# Reviewing a minibinder against a DUF3077 domain-containing protein

The starting design was a 93-residue minibinder that set its fourth strand against a DUF3077 domain-containing protein, with neighboring strands, loops and a helix extending the interface. All structures and outcomes here were computed, and none was checked by experiment.

Target sequence: MPTLKRFSVQGTAVGSEQSIQLDEISILAEPDTLRALGEFLIKAATDMAADGLEHVHLQEVIEGFSHERHVDFIALNRALILPA

Starting binder sequence: GGSFTRIVELPEAILIVEISADPTEDEGYPLHLWVVTIYAYAPSLDRPKEIVLVQLSRYKILLPPDRGERVAKHFIERGKKLVKKHIEEVKAQ

On strand 4, binder I61 rested among target strand residues H55, H57, I74 and L76, while binder Y59 lay against target H57, Q59 and E60. Salt bridges joined binder R58 to target E17, binder R67 and R70 to target E54, and binder E27 to target R6 and R78. From the helix, binder H74 and R78 reached target E60. Each variant was made from the best design so far, the incumbent, and compared with it.

## R to K at position 47 and H to Y at position 74

The calculation was indifferent to R to K at loop position 47 combined with H to Y at helix position 74. Neither residue at 47 engaged the target steadily. Tyrosine reproduced the histidine's packing against target H55 and E60 and its hydrogen bond to E60, suggesting that either polar ring could serve.

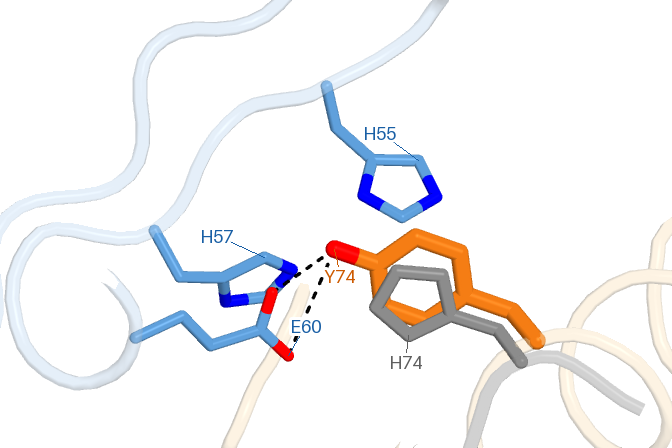
H to Y at position 74 is shown with the old side chain in gray, the new one in orange, and target H55, H57 and E60 in blue. Here and below, any dashes link polar atoms that lie close in one sampled model; the text follows the consensus of the predictions, so the two can differ.

## E to Q at position 27

Substituting E to Q at loop position 27 made little difference. Salt bridges to target R6 and R78 gave way to a hydrogen bond with R6, so the negative charge appeared dispensable.

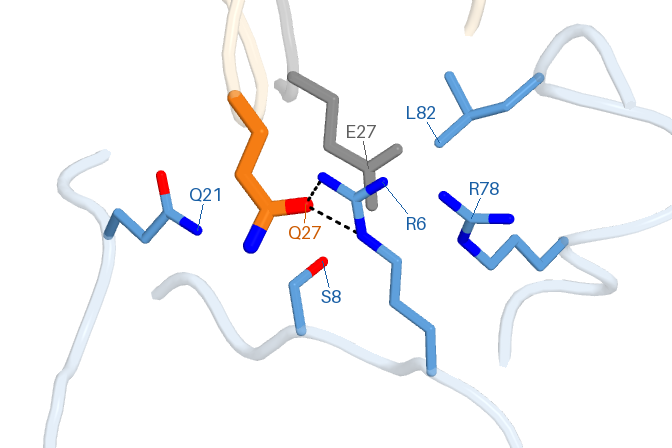
E to Q at position 27 is shown near target R6, S8 and R78.

## R to Q at position 78

R to Q at helix position 78 was neither favored nor disfavored. Glutamine still leaned on target E60 but lacked the arginine's hydrogen bond to the backbone of target Q59, which apparently mattered little.

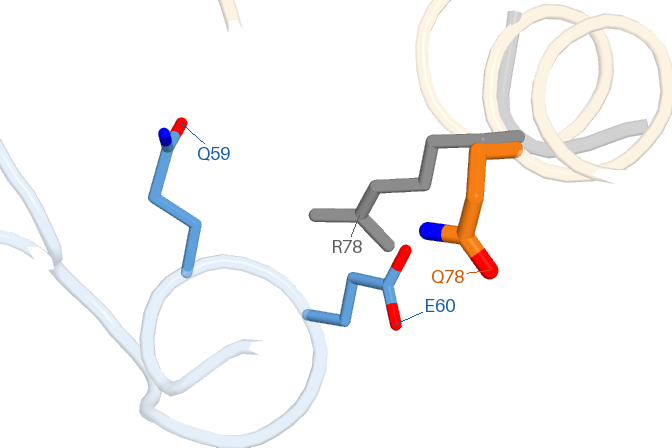
R to Q at position 78 appears beside target Q59 and E60.

## I to Y at position 61 and L to D at position 62

Together, I to Y at position 61 and L to D at position 62 were strongly disfavored by the calculation. In the incumbent's strand 4, I61 had met target H55, H57, I74 and L76, and L62 had met target Q10. The variant could not be placed reliably, so its contacts were unknown. Crowding by tyrosine or burial of the aspartate's charge was plausible, but neither substitution was tested alone.

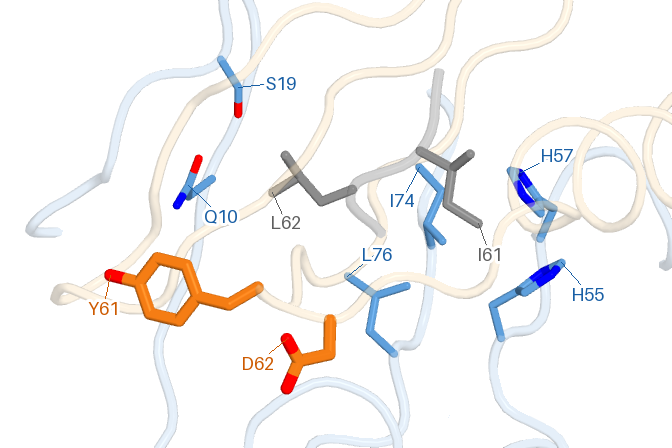
I to Y at position 61 and L to D at position 62 are laid onto the incumbent's pose, among target Q10, H55, H57, I74 and L76.

## E to D at position 27

With E to D at position 27, the design stayed level with the incumbent. The shorter acid kept the salt bridge to target R6 and lost the one to target R78, while binder R67 stopped packing against target E54. The loop seemed to tolerate a shorter reach.

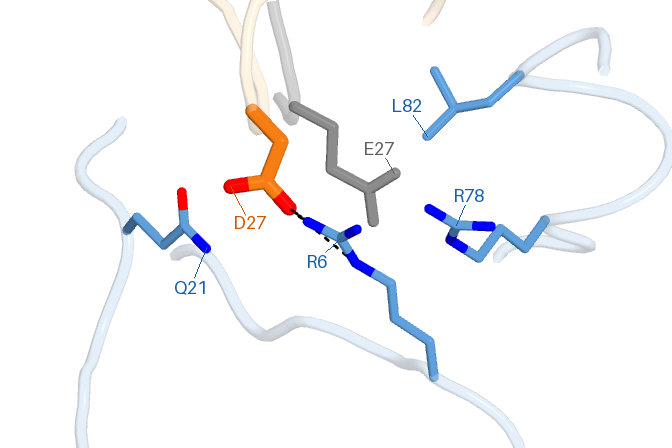
E to D at position 27 is drawn with target R6, R78 and L82.

## D to F at position 26

The calculation showed no preference for D to F at position 26, on strand 2. Hydrogen bonds to target S8 and Q10 became packing against the same residues. Binder E27 gained contact with target S8 and binder L31 with target I81, while binder V35 and L63 left target E17 and I81, respectively. These gains and losses may have cancelled.

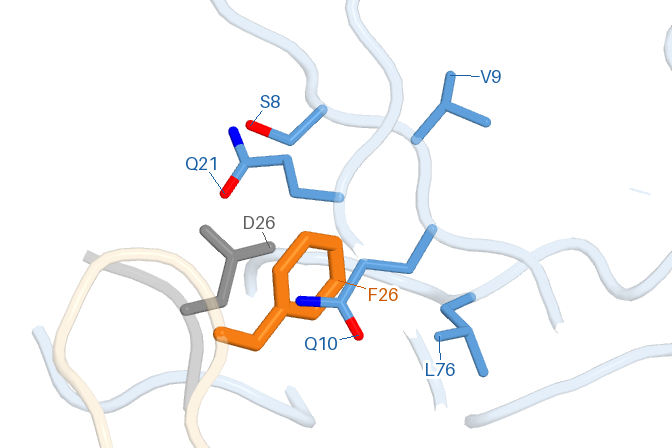
D to F at position 26 is shown alongside target S8, Q10 and Q21.

## Y to F at position 59 and H to S at position 74

Pairing Y to F at position 59 with H to S at position 74 left the ranking essentially unchanged. On strand 4, phenylalanine preserved the packing against target H57, Q59 and E60. On the helix, serine gave up target H55 and E60, although a new salt bridge from binder R78 to E60 may have compensated.

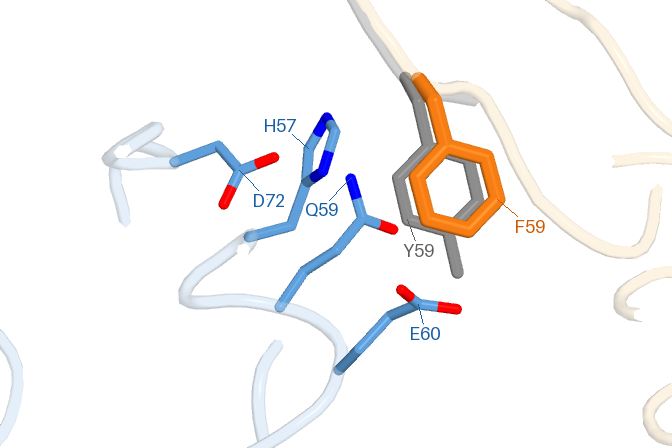
Y to F at position 59 appears with target H57, Q59 and E60.

## S to D at position 44

S to D at position 44 was neutral in the calculation. This loop position made no lasting contact with the target in either form. Binder F75 lost its packing against target H57 at no evident cost.

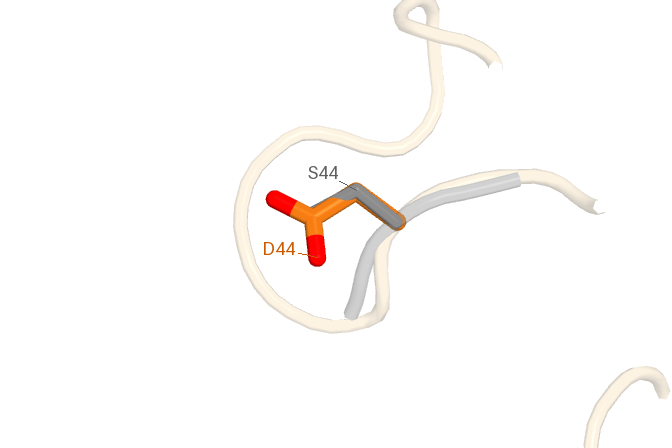
S to D at position 44 is shown with no target residue near enough to draw.

## Y to L at position 59

The calculation disfavored Y to L at position 59. Leucine still met target H57 and Q59 but no longer reached E60, and binder F75 parted from target H57. Since neutral variants had also lost that F75 contact, a likelier cause was the poor match of a branched, nonpolar side chain to this polar patch.

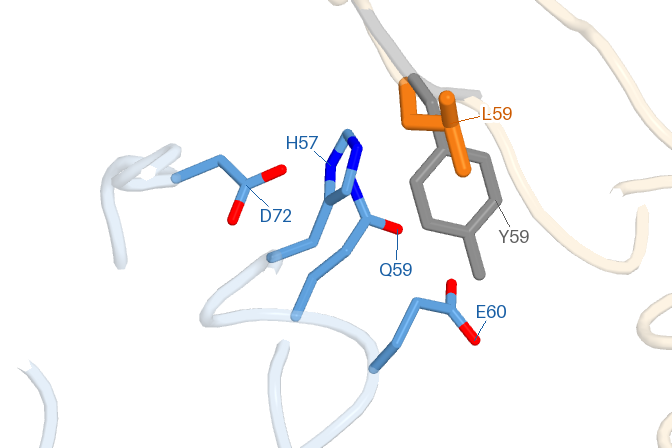
Y to L at position 59 is drawn beside target H57, Q59 and E60.

## R to G at position 78

A variant with R to G at position 78 ranked alongside the incumbent. Glycine lost both the hydrogen bond to the backbone of target Q59 and the packing against target E60, further suggesting that this helix position contributed little.

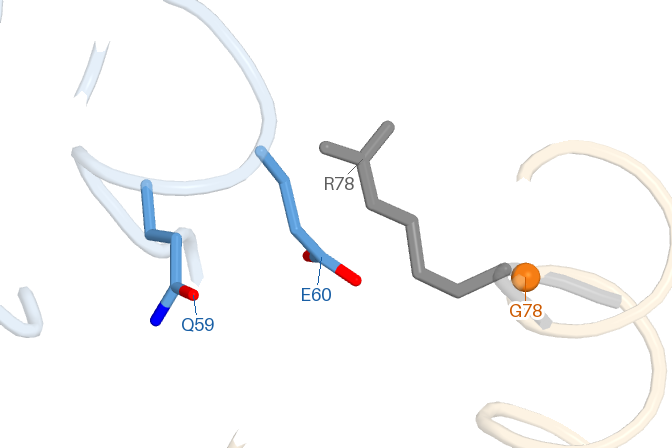
R to G at position 78 is shown near target Q59 and E60.

## Y to F at position 59 and L to F at position 62

Y to F at position 59, combined with L to F at position 62, was disfavored. The original residues had met target H57, Q59 and E60, and target Q10, respectively, but the variant's placement was too uncertain to assign contacts. Because F59 had been tolerated earlier, suspicion fell on the larger ring at 62, though no variant isolated it.

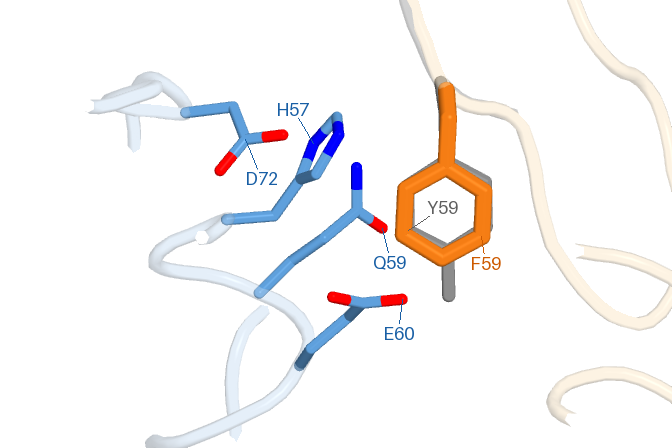
Y to F at position 59 is shown with target H57, Q59, E60 and D72.

## I to V at position 61

I to V at position 61 was favored by the calculation, and this variant replaced the starting design as the incumbent. Valine kept the packing against target H55 and H57 but no longer reached I74 or L76, and binder K85 gained a salt bridge to target E63. Valine suits a strand as isoleucine does, and its smaller size may have let the binder settle more comfortably.

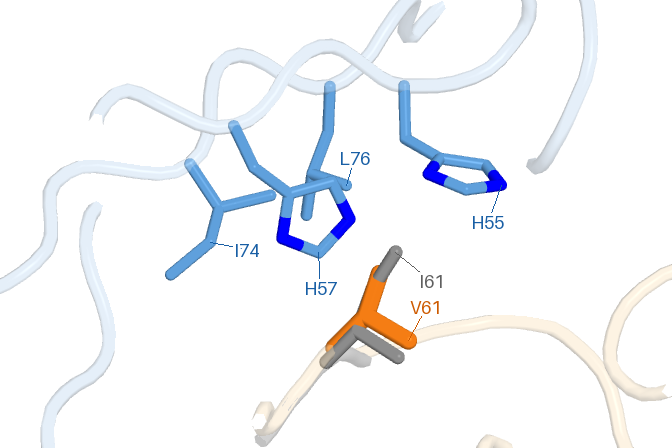
I to V at position 61 appears among target H55, H57, I74 and L76.

## D to A at position 22 and D to V at position 26

The calculation favored D to A at position 22 together with D to V at position 26, and both strand 2 substitutions were carried forward. Position 22 only grazed target E17 before and after. At 26, hydrogen bonds to target S8, Q10 and Q21 became packing against Q10. Binder E27 gained a hydrogen bond to target S8 and binder L31 met target I81, while binder E25 lost its backbone hydrogen bond to target Q10.

Removing an acid near target E17 may have eased repulsion, and valine may have suited the strand better than aspartate or phenylalanine. The credit could not be divided between the substitutions.

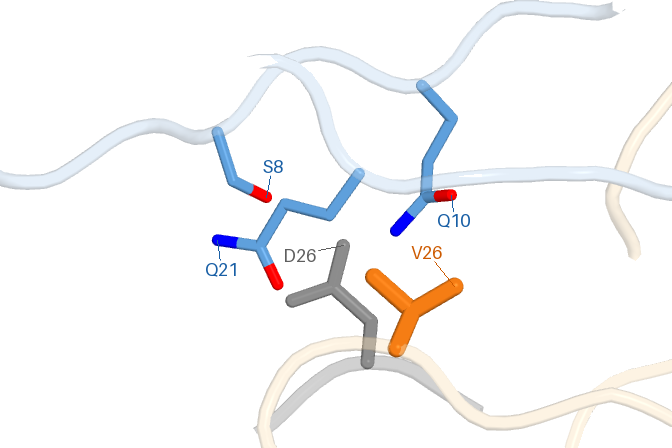
D to V at position 26 is drawn with target S8, Q10 and Q21.

## S to A at position 57

Little changed with S to A at position 57, on strand 4. In this incumbent the serine only brushed target Q59, as did the alanine. Binder R78 lost its hydrogen bond to the backbone of that glutamine, again without apparent penalty.

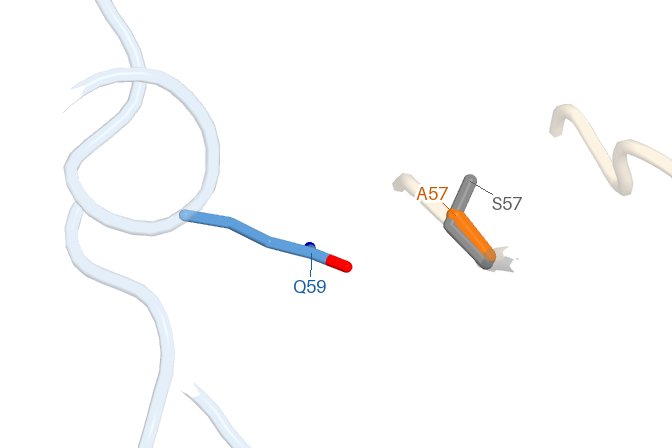
S to A at position 57 is shown beside target Q59.

## L to W at position 31

On strand 3, L to W at position 31 was disfavored by the calculation. Tryptophan retained the leucine's contacts with target I81 and L82 and added L76. However, binder L62 exchanged target L76 for S19, and binder R67 lost its hydrogen bond to the backbone of target L80. The large ring seemed to gain its contact at the expense of other binder residues.

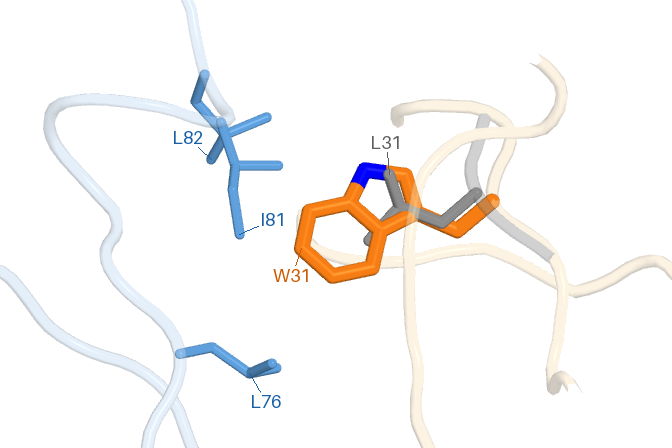
L to W at position 31 appears with target L76, I81 and L82.

## E to A at position 25

The calculation treated E to A at position 25 as roughly equivalent to the incumbent. Both side chains on strand 2 made only marginal contact with target Q10, so there was probably little to lose. Binder H74 gained packing against target E60 without clear benefit.

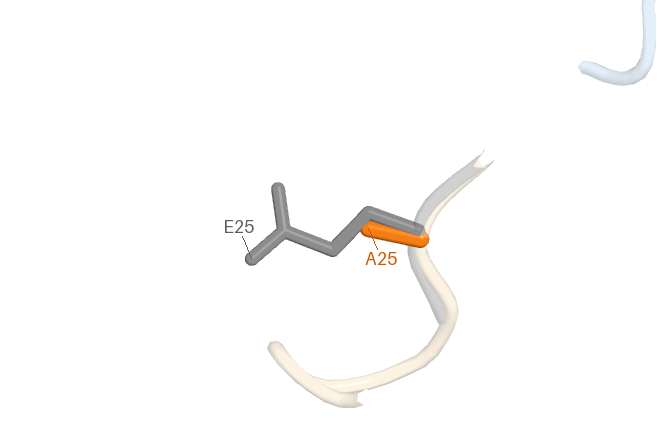
E to A at position 25 is shown with no target residue within drawing distance.

## R to Q at position 78 in the updated incumbent

Repeated in this background, R to Q at position 78 was again neutral. As before, packing against target E60 survived and the hydrogen bond to the backbone of target Q59 did not.

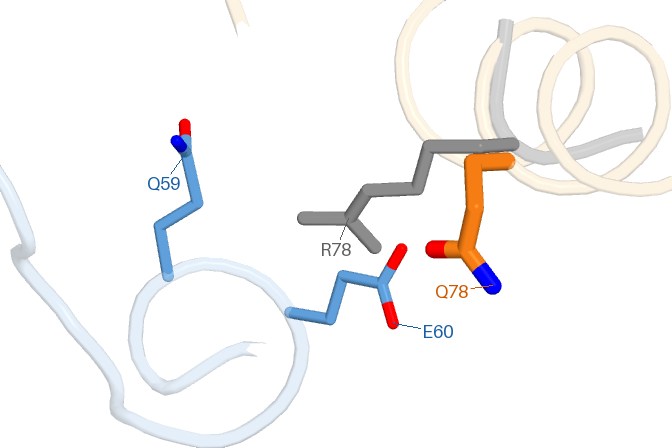
R to Q at position 78 is drawn next to target Q59 and E60.

## Y to S at position 59

Y to S at position 59 was favored, and the variant became the incumbent. The tyrosine's packing against target Q59 and E60 gave way to a hydrogen bond with Q59, and binder H74 gained packing against target E60. A small polar group may have matched this patch better than a ring, whereas leucine offered neither a hydrogen bond nor a ring's reach. Leucine and phenylalanine had, however, been tested in an earlier background.

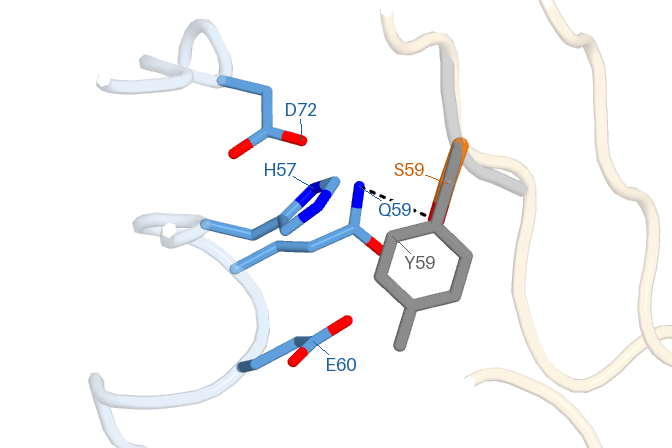
Y to S at position 59 is shown near target H57, Q59 and E60.

## A to N at position 22

A to N at position 22 brought no appreciable change and was not kept. Alanine had no consistent target contact in this incumbent, and asparagine merely skimmed target E17. Either uncharged residue appeared acceptable.

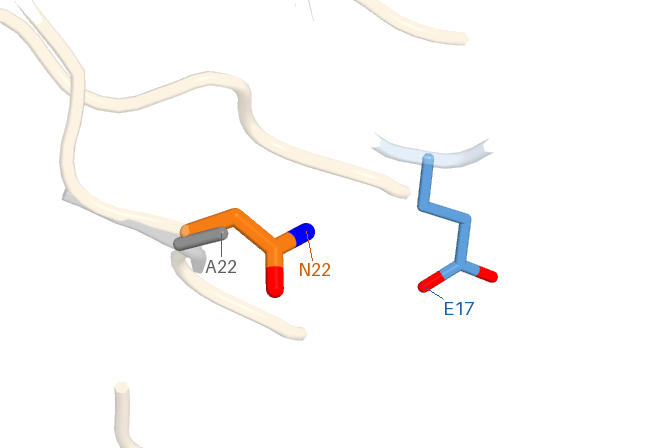
A to N at position 22 appears beside target E17.

## The final design and what the target wants

The best design overall carried I to V at position 61, D to A at position 22, D to V at position 26 and Y to S at position 59. The calculation strongly favored it over the start, and its interface was predicted with confidence.

Final binder sequence: GGSFTRIVELPEAILIVEISAAPTEVEGYPLHLWVVTIYAYAPSLDRPKEIVLVQLSRSKVLLPPDRGERVAKHFIERGKKLVKKHIEEVKAQ

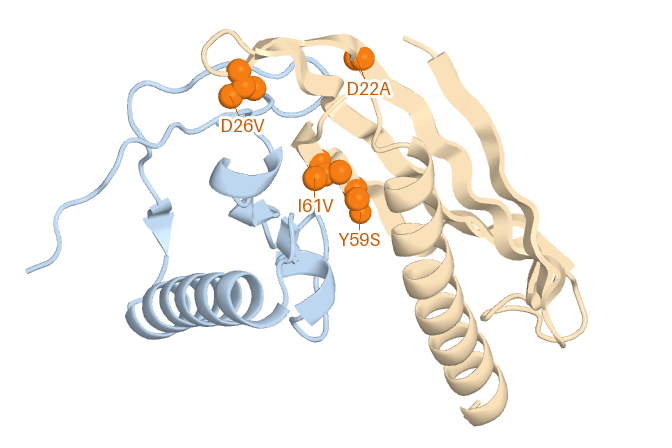
The whole final complex is shown with the target in pale blue, the binder in pale orange, and the side chains that differ from the start as orange spheres.

The predictions favored an interface centered on binder strand 4, with a small hydrogen-bonding residue at 59 facing target Q59, a compact valine at 61 against target H55 and H57, and leucine retained at 62 against target Q10 and L76. They also preferred leucine to tryptophan at 31, beside target I81 and L82, and uncharged residues at 22 and 26, judged as a pair.

Around that center, binder R58 paired with target E17, binder R67 and R70 paired with target E54, and binder K60 hydrogen-bonded to target T12. Binder Y29, L63 and P64 covered the nonpolar target stretch from I81 to P83. These positions were never varied, so their importance remained an inference. Binder positions 25, 27, 44, 47, 57, 74 and 78 tolerated the substitutions tried.

The predictions argued against leucine at 59, a bulky ring at 31, and the combinations that put aromatic bulk or an acid at 61 and 62. Overall, they favored modest side chains matched to the local polarity of the target over larger ones that reached more of its surface.